# Fitting a nanobody to the aromatic and charged surface of a DUF1905 protein

This site poses a problem of mixed chemistry. Aromatic and aliphatic side chains lie on strands next to loops that carry charges and free backbone groups, so a binder has to cover greasy surface without burying polar atoms that have no partner. The target was a DUF1905 domain-containing protein from Actinomycetota, possibly just one domain of it, and the binder was a nanobody (VHH).

Target sequence: MVTKFKGVMIEWRGPSPFYFVPIPEGPSKKIKAMAAQLSYGWGVIPVLGKIGKTDFSTALIPKDGLYYLPIKNAVRFAEKLEVGSEVSVSISVGS

Starting nanobody: QVQLQESGGGLVQPGGSLRLSCAASGSISPINWMGWYRQTPGNQRELVATIDSDGTARYADSLKGRFTISRENAENTVYLQMNSLKPEDTAIYYCKYFRLDTDADQYEYWGQGTQVTVSS

Predicted complex (target, then binder):
């Protein structure tokens, strides 16, 4: 299944900063329904993603009733992403 | 890089209670999930419960109401309170630690397992 969405990149603070794009409620509910049919051990969902020209692999993290997409530094630098900017994302779930 | 030390398993009669604990040490991340899985012979490990670093817990549907997961953030320790134990809860219980590093790379670690036996 391929899902496209827009989200705002955020910084999550700890000892070192982490970057995420929260997935909107609609797409998150769709992904959750798919996850219930997949035998993953603890709810993290492997995905292939694309932002701009950059392909990447990662896993969606369940958080705050949504799924959050972690943004790797290589993706952030290649696409010049900044915290607070809207990001268009395409992900493949169930591959 | 992460070591997990589990304790609290053992033999208990039906209707009894046990509390499992698991302490994580090493390359600890502020973005982590800790949890418990269990496994019977010939079967895959099944989720029991997880808790994220913010304290949000998730449980397997079949276990609702009997098990409670909690954590002590200062010590990176997760607990599983198991009440009203049944013979079907007999299994090896594994602690799991999942983390992201600052480059969003993902790491999973498993404990060695602790046996829980519910029998008279």
């Amino acid at each position: 299944m391929v899902t496209k969405f827009k989200g705002v990149m955020i910084e999550w603070r700890g000892p070192s900063p982490f970057y995420f794009v929260p997935i909107p409620e609609g797409p998150s509910k769709k992904i959750k329904a798919m996850a219930a049919q997949l035998s993953y051990g603890w709810g993290v969902i492997p995905v292939l993603g694309k932002i701009g020209k950059t392909d990447f692999s990662t896993a969606l993290i369940p958080k705050d009733g949504l799924y959050y997409l972690p943004i790797k530094n290589a993706v952030r630098f290649a696409e010049k992403l900044e915290v607070g900017s809207e990001v268009s994302v395409s992900i493949s779930v169930g591959s | 890089q992460v070591q997990l030390q589990e304790s609290g398993g053992g033999l208990v009669q039906p209707g009894g209670s046990l509390r499992l604990s698991c302490a994580a040490s090493g390359s600890i991340s502020p973005i982590n999930w800790m949890g418990w899985y269990r496994q019977t012979p010939g079967n895959q490990r099944e989720l029991v419960a997880t808790i994220d670093s913010d304290g949000t817990a998730r449980y397997a549907d079949s276990l609702k109401g009997r098990f409670t997961i909690s954590r002590e953030n200062a010590e990176n320790t997760v607990y599983l309170q198991m009440n009203s134990l049944k013979p079907e809860d007999t299994a090896i219980y594994y602690c799991k630690y999942f983390r992201l590093d600052t480059d969003a790379d993902q790491y999973e670690y498993w404990g060695q397992g602790t046996q829980v036996t519910v029998s008279s």

Nothing here was measured in a laboratory: the structures and the effects on binding were all computed. Numbering runs sequentially along each chain and follows no antibody scheme. Target residues are labelled as such, and all others belong to the nanobody.

In the starting model, Pro30 and Ile31 of CDR1 rested on an aromatic patch that included target Trp12 and Phe18. Trp33, Phe98 and several framework residues surrounded target Trp42. In CDR3, Leu100 lay against target Phe20 and Pro70, while Asp103 and Asp105 reached target Asn73 and Lys72. A script chose the substitutions, and each round was built on and compared with the best design so far, called the reference.

## The aromatic patch and CDR3

Round 1 combined I31F, D101S and T102N, and the result was predicted to bind better. Phe31 met the same target residues as the isoleucine had, Trp12, Phe18 and Phe20, but its ring plausibly fitted those rings more fully. Ser101, like the aspartate, only grazed target Phe18. Asn102 stayed against that ring and turned a packing contact with target Ser16 into a hydrogen bond. Further along, Ala104 gained backbone hydrogen bonds to target Thr58 and Lys72. No single substitution could be credited, and all three went into the new reference.

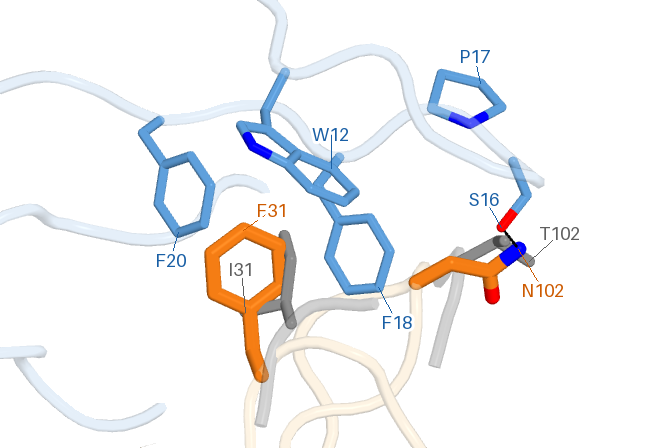
I31F and T102N by target Trp12, Ser16, Phe18 and Phe20, with old side chains gray, new ones orange and target residues blue. Here and below, any dashes link polar atoms that lie close in one sampled model; only those that persist from model to model count as bonds in the text.

With L100Y, N102D and D105N, round 2 was predicted to bind far worse. No reliable pose emerged, so only the old contacts offered clues. Leu100 had filled a hydrophobic spot formed by target Phe20, Ile61 and Pro70, where tyrosine may have been too large or polar. Asn105 also lacked the charge needed for the salt bridge to target Lys72.

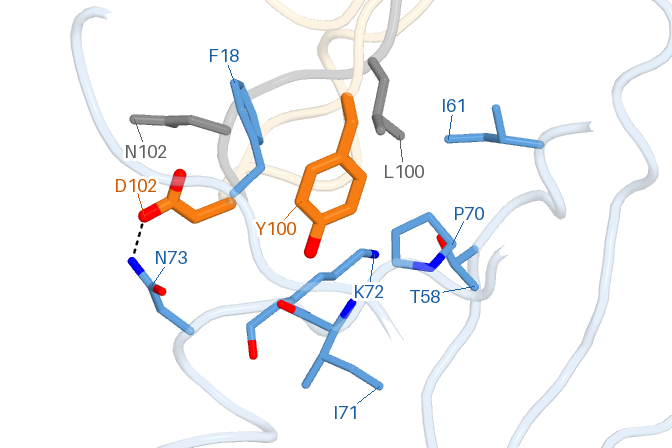
L100Y and N102D, with target Phe18, Ile61, Pro70 and Lys72.

Round 3 tried R58L, S101Q and N102D, also predicted to bind far worse. Arg58 in CDR2 had leaned on target Pro62, and Ser101 had contributed little contact. Asp102 would have put a charge beside target Phe18, a possible penalty, but the complex was too uncertain to assign blame.

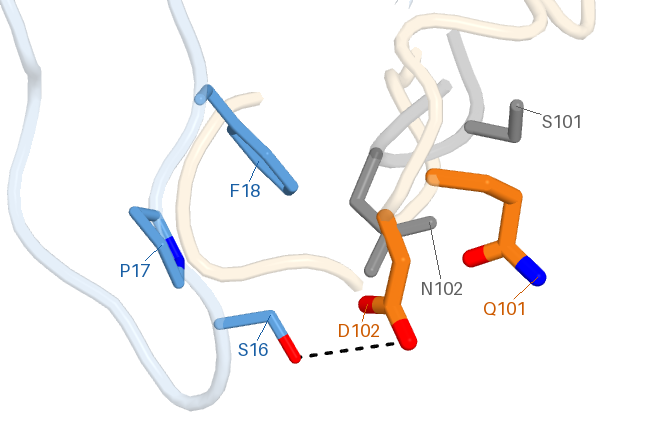
N102D and S101Q near target Ser16, Pro17 and Phe18.

The round 4 variant, carrying F31W, F98Y and D103E, was predicted to bind worse. Trp31 kept the aromatic contacts and extended to target Ile61 and Lys63. Tyr98 hydrogen-bonded to the backbone of target Ala59 but left target Trp42, as did framework Leu47. Glu103 bonded to the side chain of target Asn73 in place of its backbone and no longer touched target Lys72. The new contacts apparently did not repay those given up.

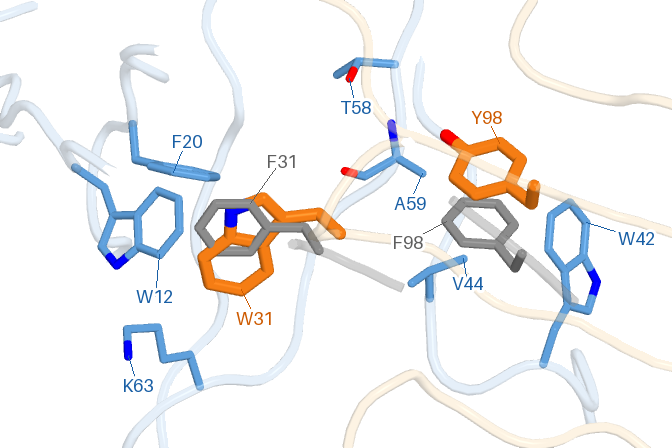
F31W and F98Y among target Trp12, Phe20, Trp42, Val44 and Ala59.

Binding was predicted to be far worse in round 5, which introduced L100W, S101W and Q106L. The variant could not be placed with confidence. Adjacent tryptophans may have crowded the space that Leu100 had occupied, and Leu106 could not reproduce the glutamine's hydrogen bond to the backbone of target Thr58.

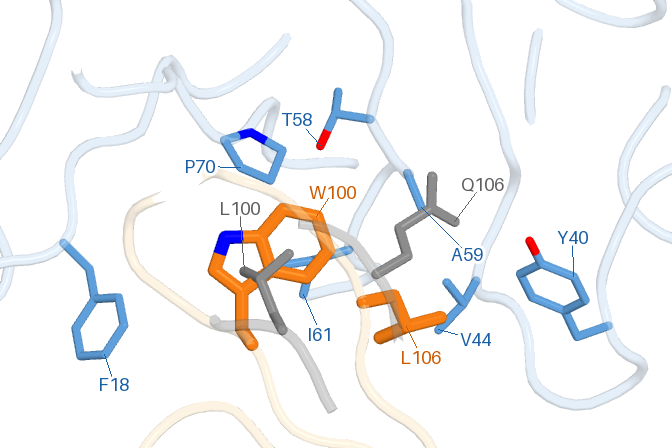
L100W and Q106L, with target Thr58, Ala59, Ile61 and Pro70.

## The polar edges and the residues around them

D54K, D103L and D105Q made up round 6, whose design was predicted to bind far worse. Asp54 had no stable contact in the reference, but the other aspartates had engaged target Lys72 and Asn73. Removing these acids and adding a lysine made the binder more positive opposite a lysine-bearing surface. That was a plausible cause, though no dependable pose was available to check it.

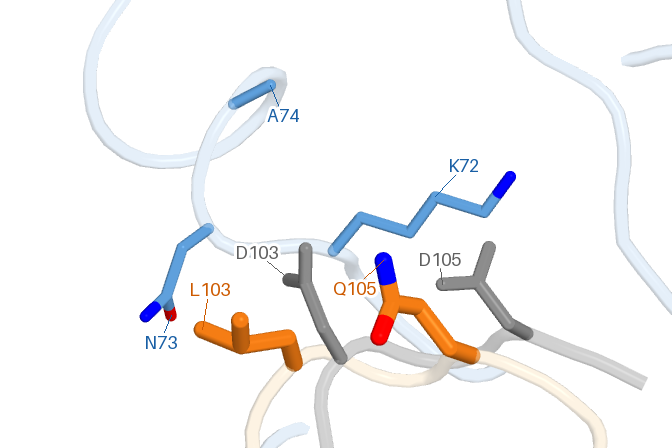
D103L and D105Q beside target Lys72 and Asn73.

Round 7 made only E108G and was predicted to bind worse, leaving the binding mode uncertain. Glu108 had no persistent contact with the target, so contacts did not explain this. Glycine may have loosened the base of CDR3.

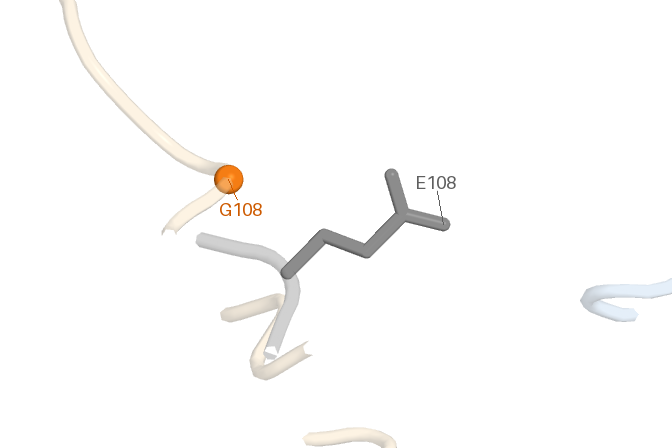
E108G, with no target residue near enough to be drawn.

In round 8, F31L, D103W and D105L gave a design predicted to bind far worse. It had no clear pose. The ring facing the aromatic patch was gone, and hydrophobic side chains had replaced the acids at target Lys72 and Asn73, where they could offer no charge pairing.

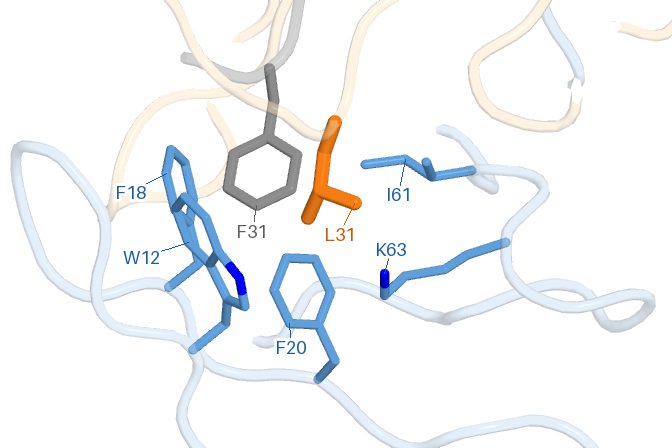
F31L facing target Trp12, Phe18 and Phe20.

Round 9 brought together W33N, L100Y and S101F; this nanobody too was predicted to bind far worse and found no convincing placement. Trp33 had spanned target Trp42, Val44 and Ile61, a nonpolar surface that a small amide could hardly cover. The extra bulk at positions 100 and 101 was another possible cause.

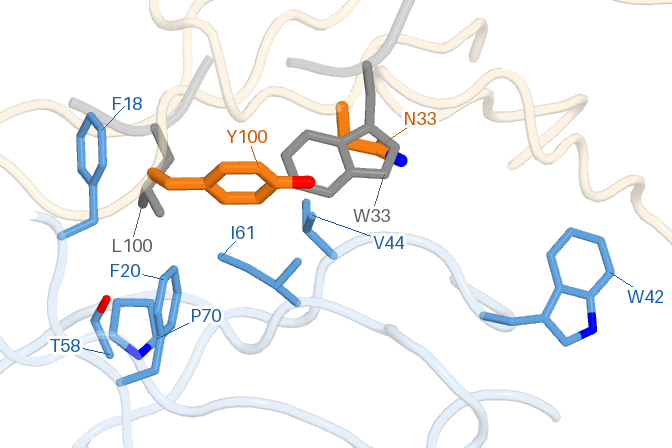
L100Y and W33N, with target Phe20, Trp42, Val44, Ile61 and Pro70.

The single substitution of round 10, D54E, was predicted to bind better. Where the aspartate had made no lasting contact, Glu54 brushed target Pro62, Lys63 and Asp64, and Leu100 picked up target Ala59. An extra methylene probably let the same charge reach this edge of the site, although the light contacts explained the gain only in part. This design became the reference.

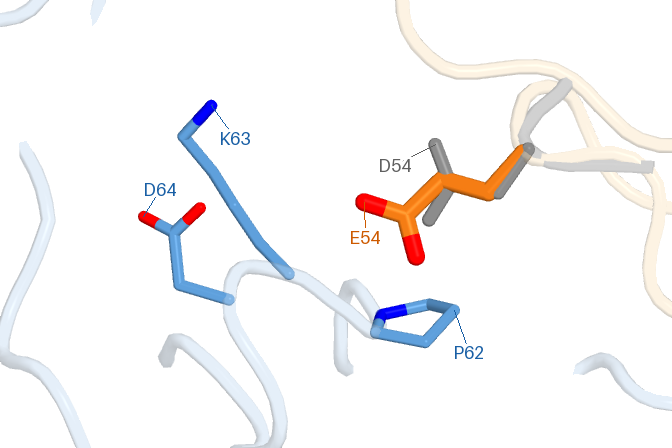
D54E near target Pro62, Lys63 and Asp64, with the old binder laid onto the new pose.

## The flanks of CDR3

Round 11 paired the reversal E54D with F98R and Q106L, and was predicted to bind about as well as the reference. Asp54 only skimmed target Pro62. Arg98 kept target Val44 but lost target Trp42 and Ala59, while Arg58 moved onto that tryptophan. Leu106 lay on target Ala59 without the glutamine's hydrogen bond. Gains and losses may have cancelled, and nothing was carried forward.

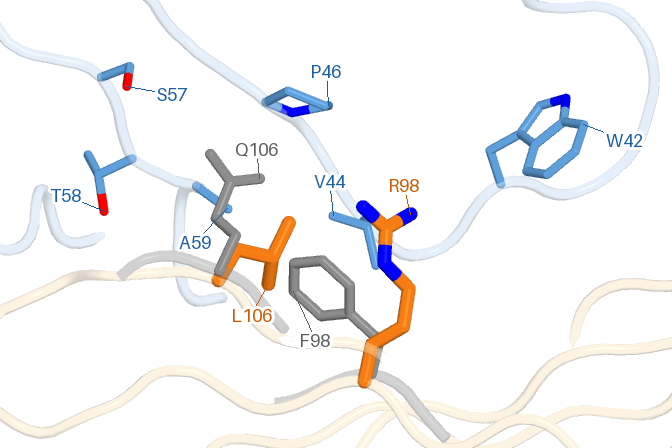
Q106L and F98R, with target Trp42, Val44, Thr58 and Ala59.

For round 12, the substitutions were D105E, Q106L and E108G, and the design was predicted to bind better. Glu105 preserved the salt bridge to target Lys72 with a longer side chain. Leu106 gave up the hydrogen bond to target Thr58 and sat lightly against target Val44 and Ala59, while Gly108 lost a faint contact with target Trp42. Glu54 now packed against target Lys63, but Asn102 and Ala104 each lost a hydrogen bond.

These contacts did not account well for the gain. All three substitutions entered the reference, including E108G, which had been unfavorable alone in an earlier background.

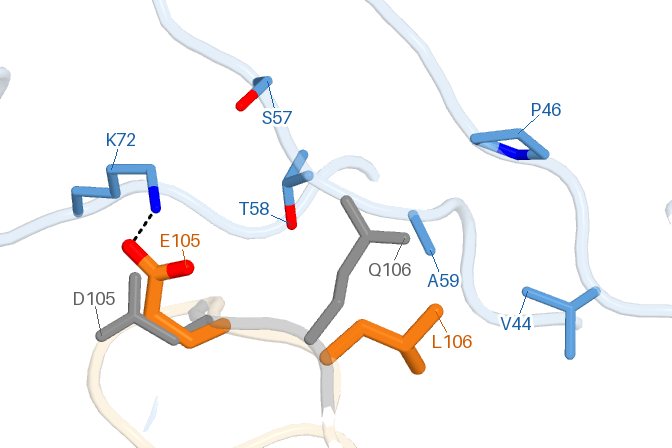
Q106L and D105E near target Val44, Thr58, Ala59 and Lys72.

Round 13 restored the glutamine with L106Q, which was predicted to bind far worse and yielded no trustworthy pose. The leucine's slight contact with target Val44 and Ala59 seemed too small for such an effect. Since earlier references had accommodated Gln106, the preference probably depended on its new neighbors, Glu105 and Gly108, perhaps through loop shape.

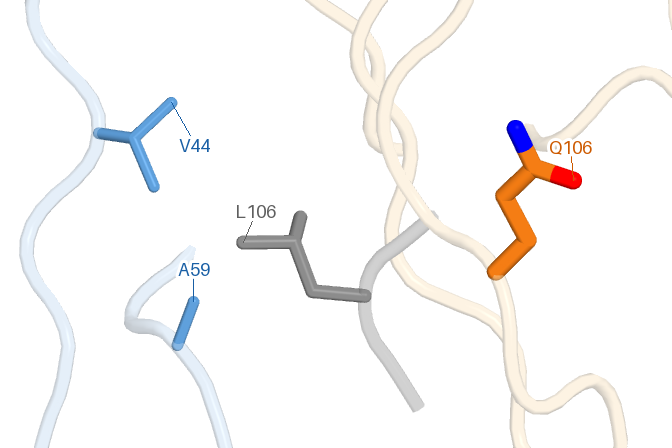
L106Q by target Val44 and Ala59, with the variant laid onto the earlier design's pose.

## The central hydrophobic surface and its rim

T50P, R58P and L100F, in round 14, were together predicted to bind far worse, with no well-defined complex. Thr50 had hydrogen-bonded to the backbone of target Trp42, and Arg58 had rested on target Gly43. Proline could not supply that bond and might have distorted the strands flanking CDR2. Any separate cost of Phe100 remained unknown.

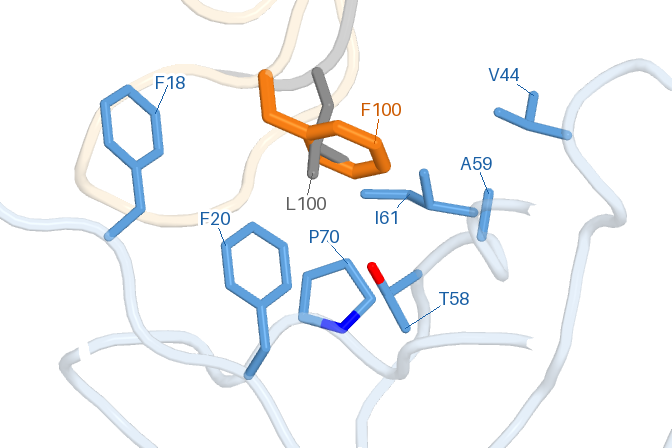
L100F among target Phe18, Phe20, Ile61 and Pro70.

Round 15 tested F31Y, R58K and L106I. Despite their conservative chemistry, the variant was predicted to bind far worse. Tyr31 kept the phenylalanine's partners and Ile106 packed on target Ala59, but Lys58 made no steady contact. Elsewhere, Asp52, Glu54 and Asp103 lost their packing on target Pro62, Lys63 and Lys72, respectively. Small changes in shape may have weakened the rim while the aromatic patch stayed covered.

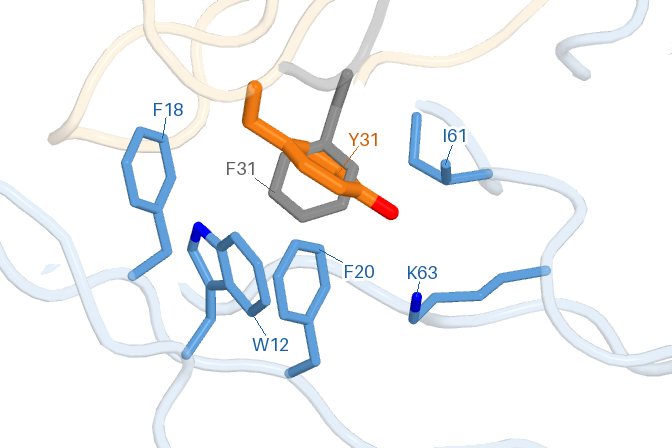
F31Y against target Trp12, Phe18, Phe20 and Ile61.

The design from round 16, with P30K, D52E and L100H, was predicted to bind far worse. Pro30 had lain on target Trp12 and Phe18, and Asp52 on target Pro62. Lysine traded a rigid ring for a flexible charge, and histidine brought polarity to the leucine's greasy spot. Either could have hurt, but the placement was too doubtful to tell.

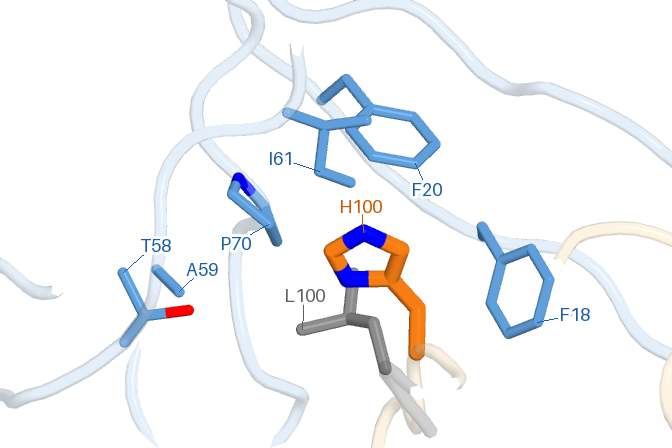
L100H, with target Phe18, Phe20, Ile61 and Pro70.

Round 17 introduced W33V, N102L and D103W and was likewise predicted to bind far worse, without a credible pose. Trp33 had covered target Val44 and Ile61 and hydrogen-bonded to the backbone of target Gly43; valine had neither the reach nor a side-chain donor. The other substitutions put bulky hydrophobes where polar groups had met target Ser16, Lys72 and Asn73.

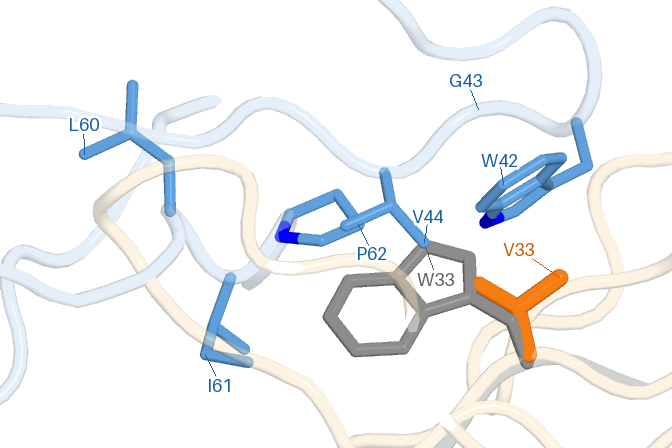
W33V near target Gly43, Val44 and Ile61, with the variant laid onto the earlier design's pose.

On its own in round 18, D103S was predicted to bind worse. Aspartate had packed against target Lys72 and Asn73 and hydrogen-bonded to the latter's backbone, whereas serine just brushed the lysine. Given round 4, where glutamate also lost that backbone bond, length probably mattered here along with charge.

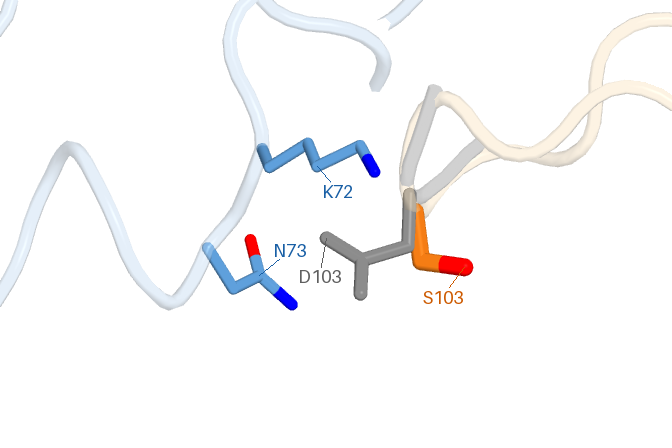
D103S beside target Lys72 and Asn73.

L100A, the only substitution in round 19, was predicted to bind far worse, and the model no longer settled on a pose. A methyl group presumably could not fill the space among target Phe20, Ile61 and Pro70. This isolated the importance of Leu100, whose aromatic replacements had always been tested alongside other substitutions.

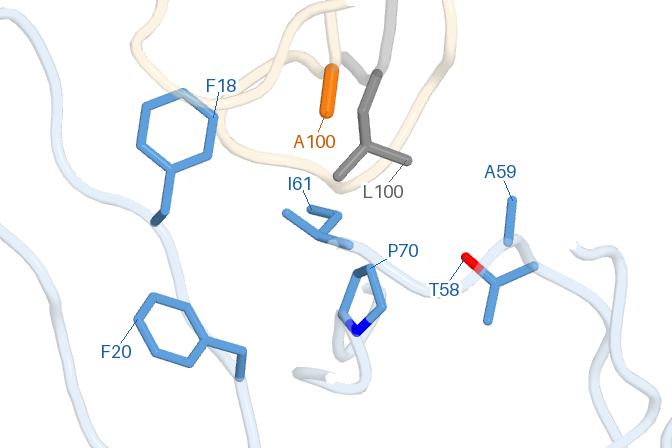
L100A, with target Phe20, Ile61 and Pro70.

## The whole interface

The best design overall came from round 12 and carried I31F, D54E, D101S, T102N, D105E, Q106L and E108G. It was predicted to bind far better than the starting nanobody, with moderate confidence in the modelled interface.

Final nanobody: QVQLQESGGGLVQPGGSLRLSCAASGSISPFNWMGWYRQTPGNQRELVATIDSEGTARYADSLKGRFTISRENAENTVYLQMNSLKPEDTAIYYCKYFRLSNDAELYGYWGQGTQVTVSS

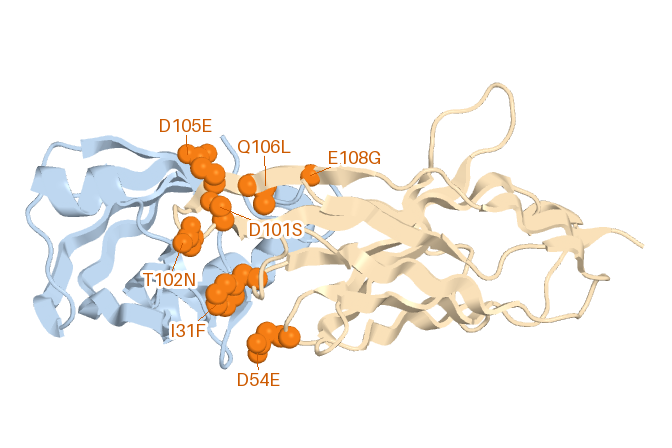
The final complex, with the target pale blue, the binder pale orange and side chains that differ from the start as orange spheres.

The predictions favored a closely fitted hydrophobic center. Leu100 against target Phe20, Ile61 and Pro70 had the clearest support. Pro30 and Phe31 covered the aromatic patch, Trp33 lay over target Gly43, Val44 and Ile61, and Phe98 and Thr50 met target Trp42. Those positions were varied only in combinations, so their individual preferences were less certain.

At the rim, the predictions favored acids of suitable length: Asp103 at the backbone of target Asn73, a carboxylate at position 105 for target Lys72, and Glu54 beside target Lys63. In the final model, Glu54 also hydrogen-bonded to the backbone of target Asp64, despite lying near its like charge. Leucine was preferred to glutamine at position 106 in the final loop, which also carried Glu105 and Gly108.

The predictions argued against shrinking Leu100 or trading Asp103 for serine. With less certainty about the cause, they also disfavored aromatics at position 100, small residues at 33, prolines around CDR2 and hydrophobes in place of the acids facing target Lys72 and Asn73.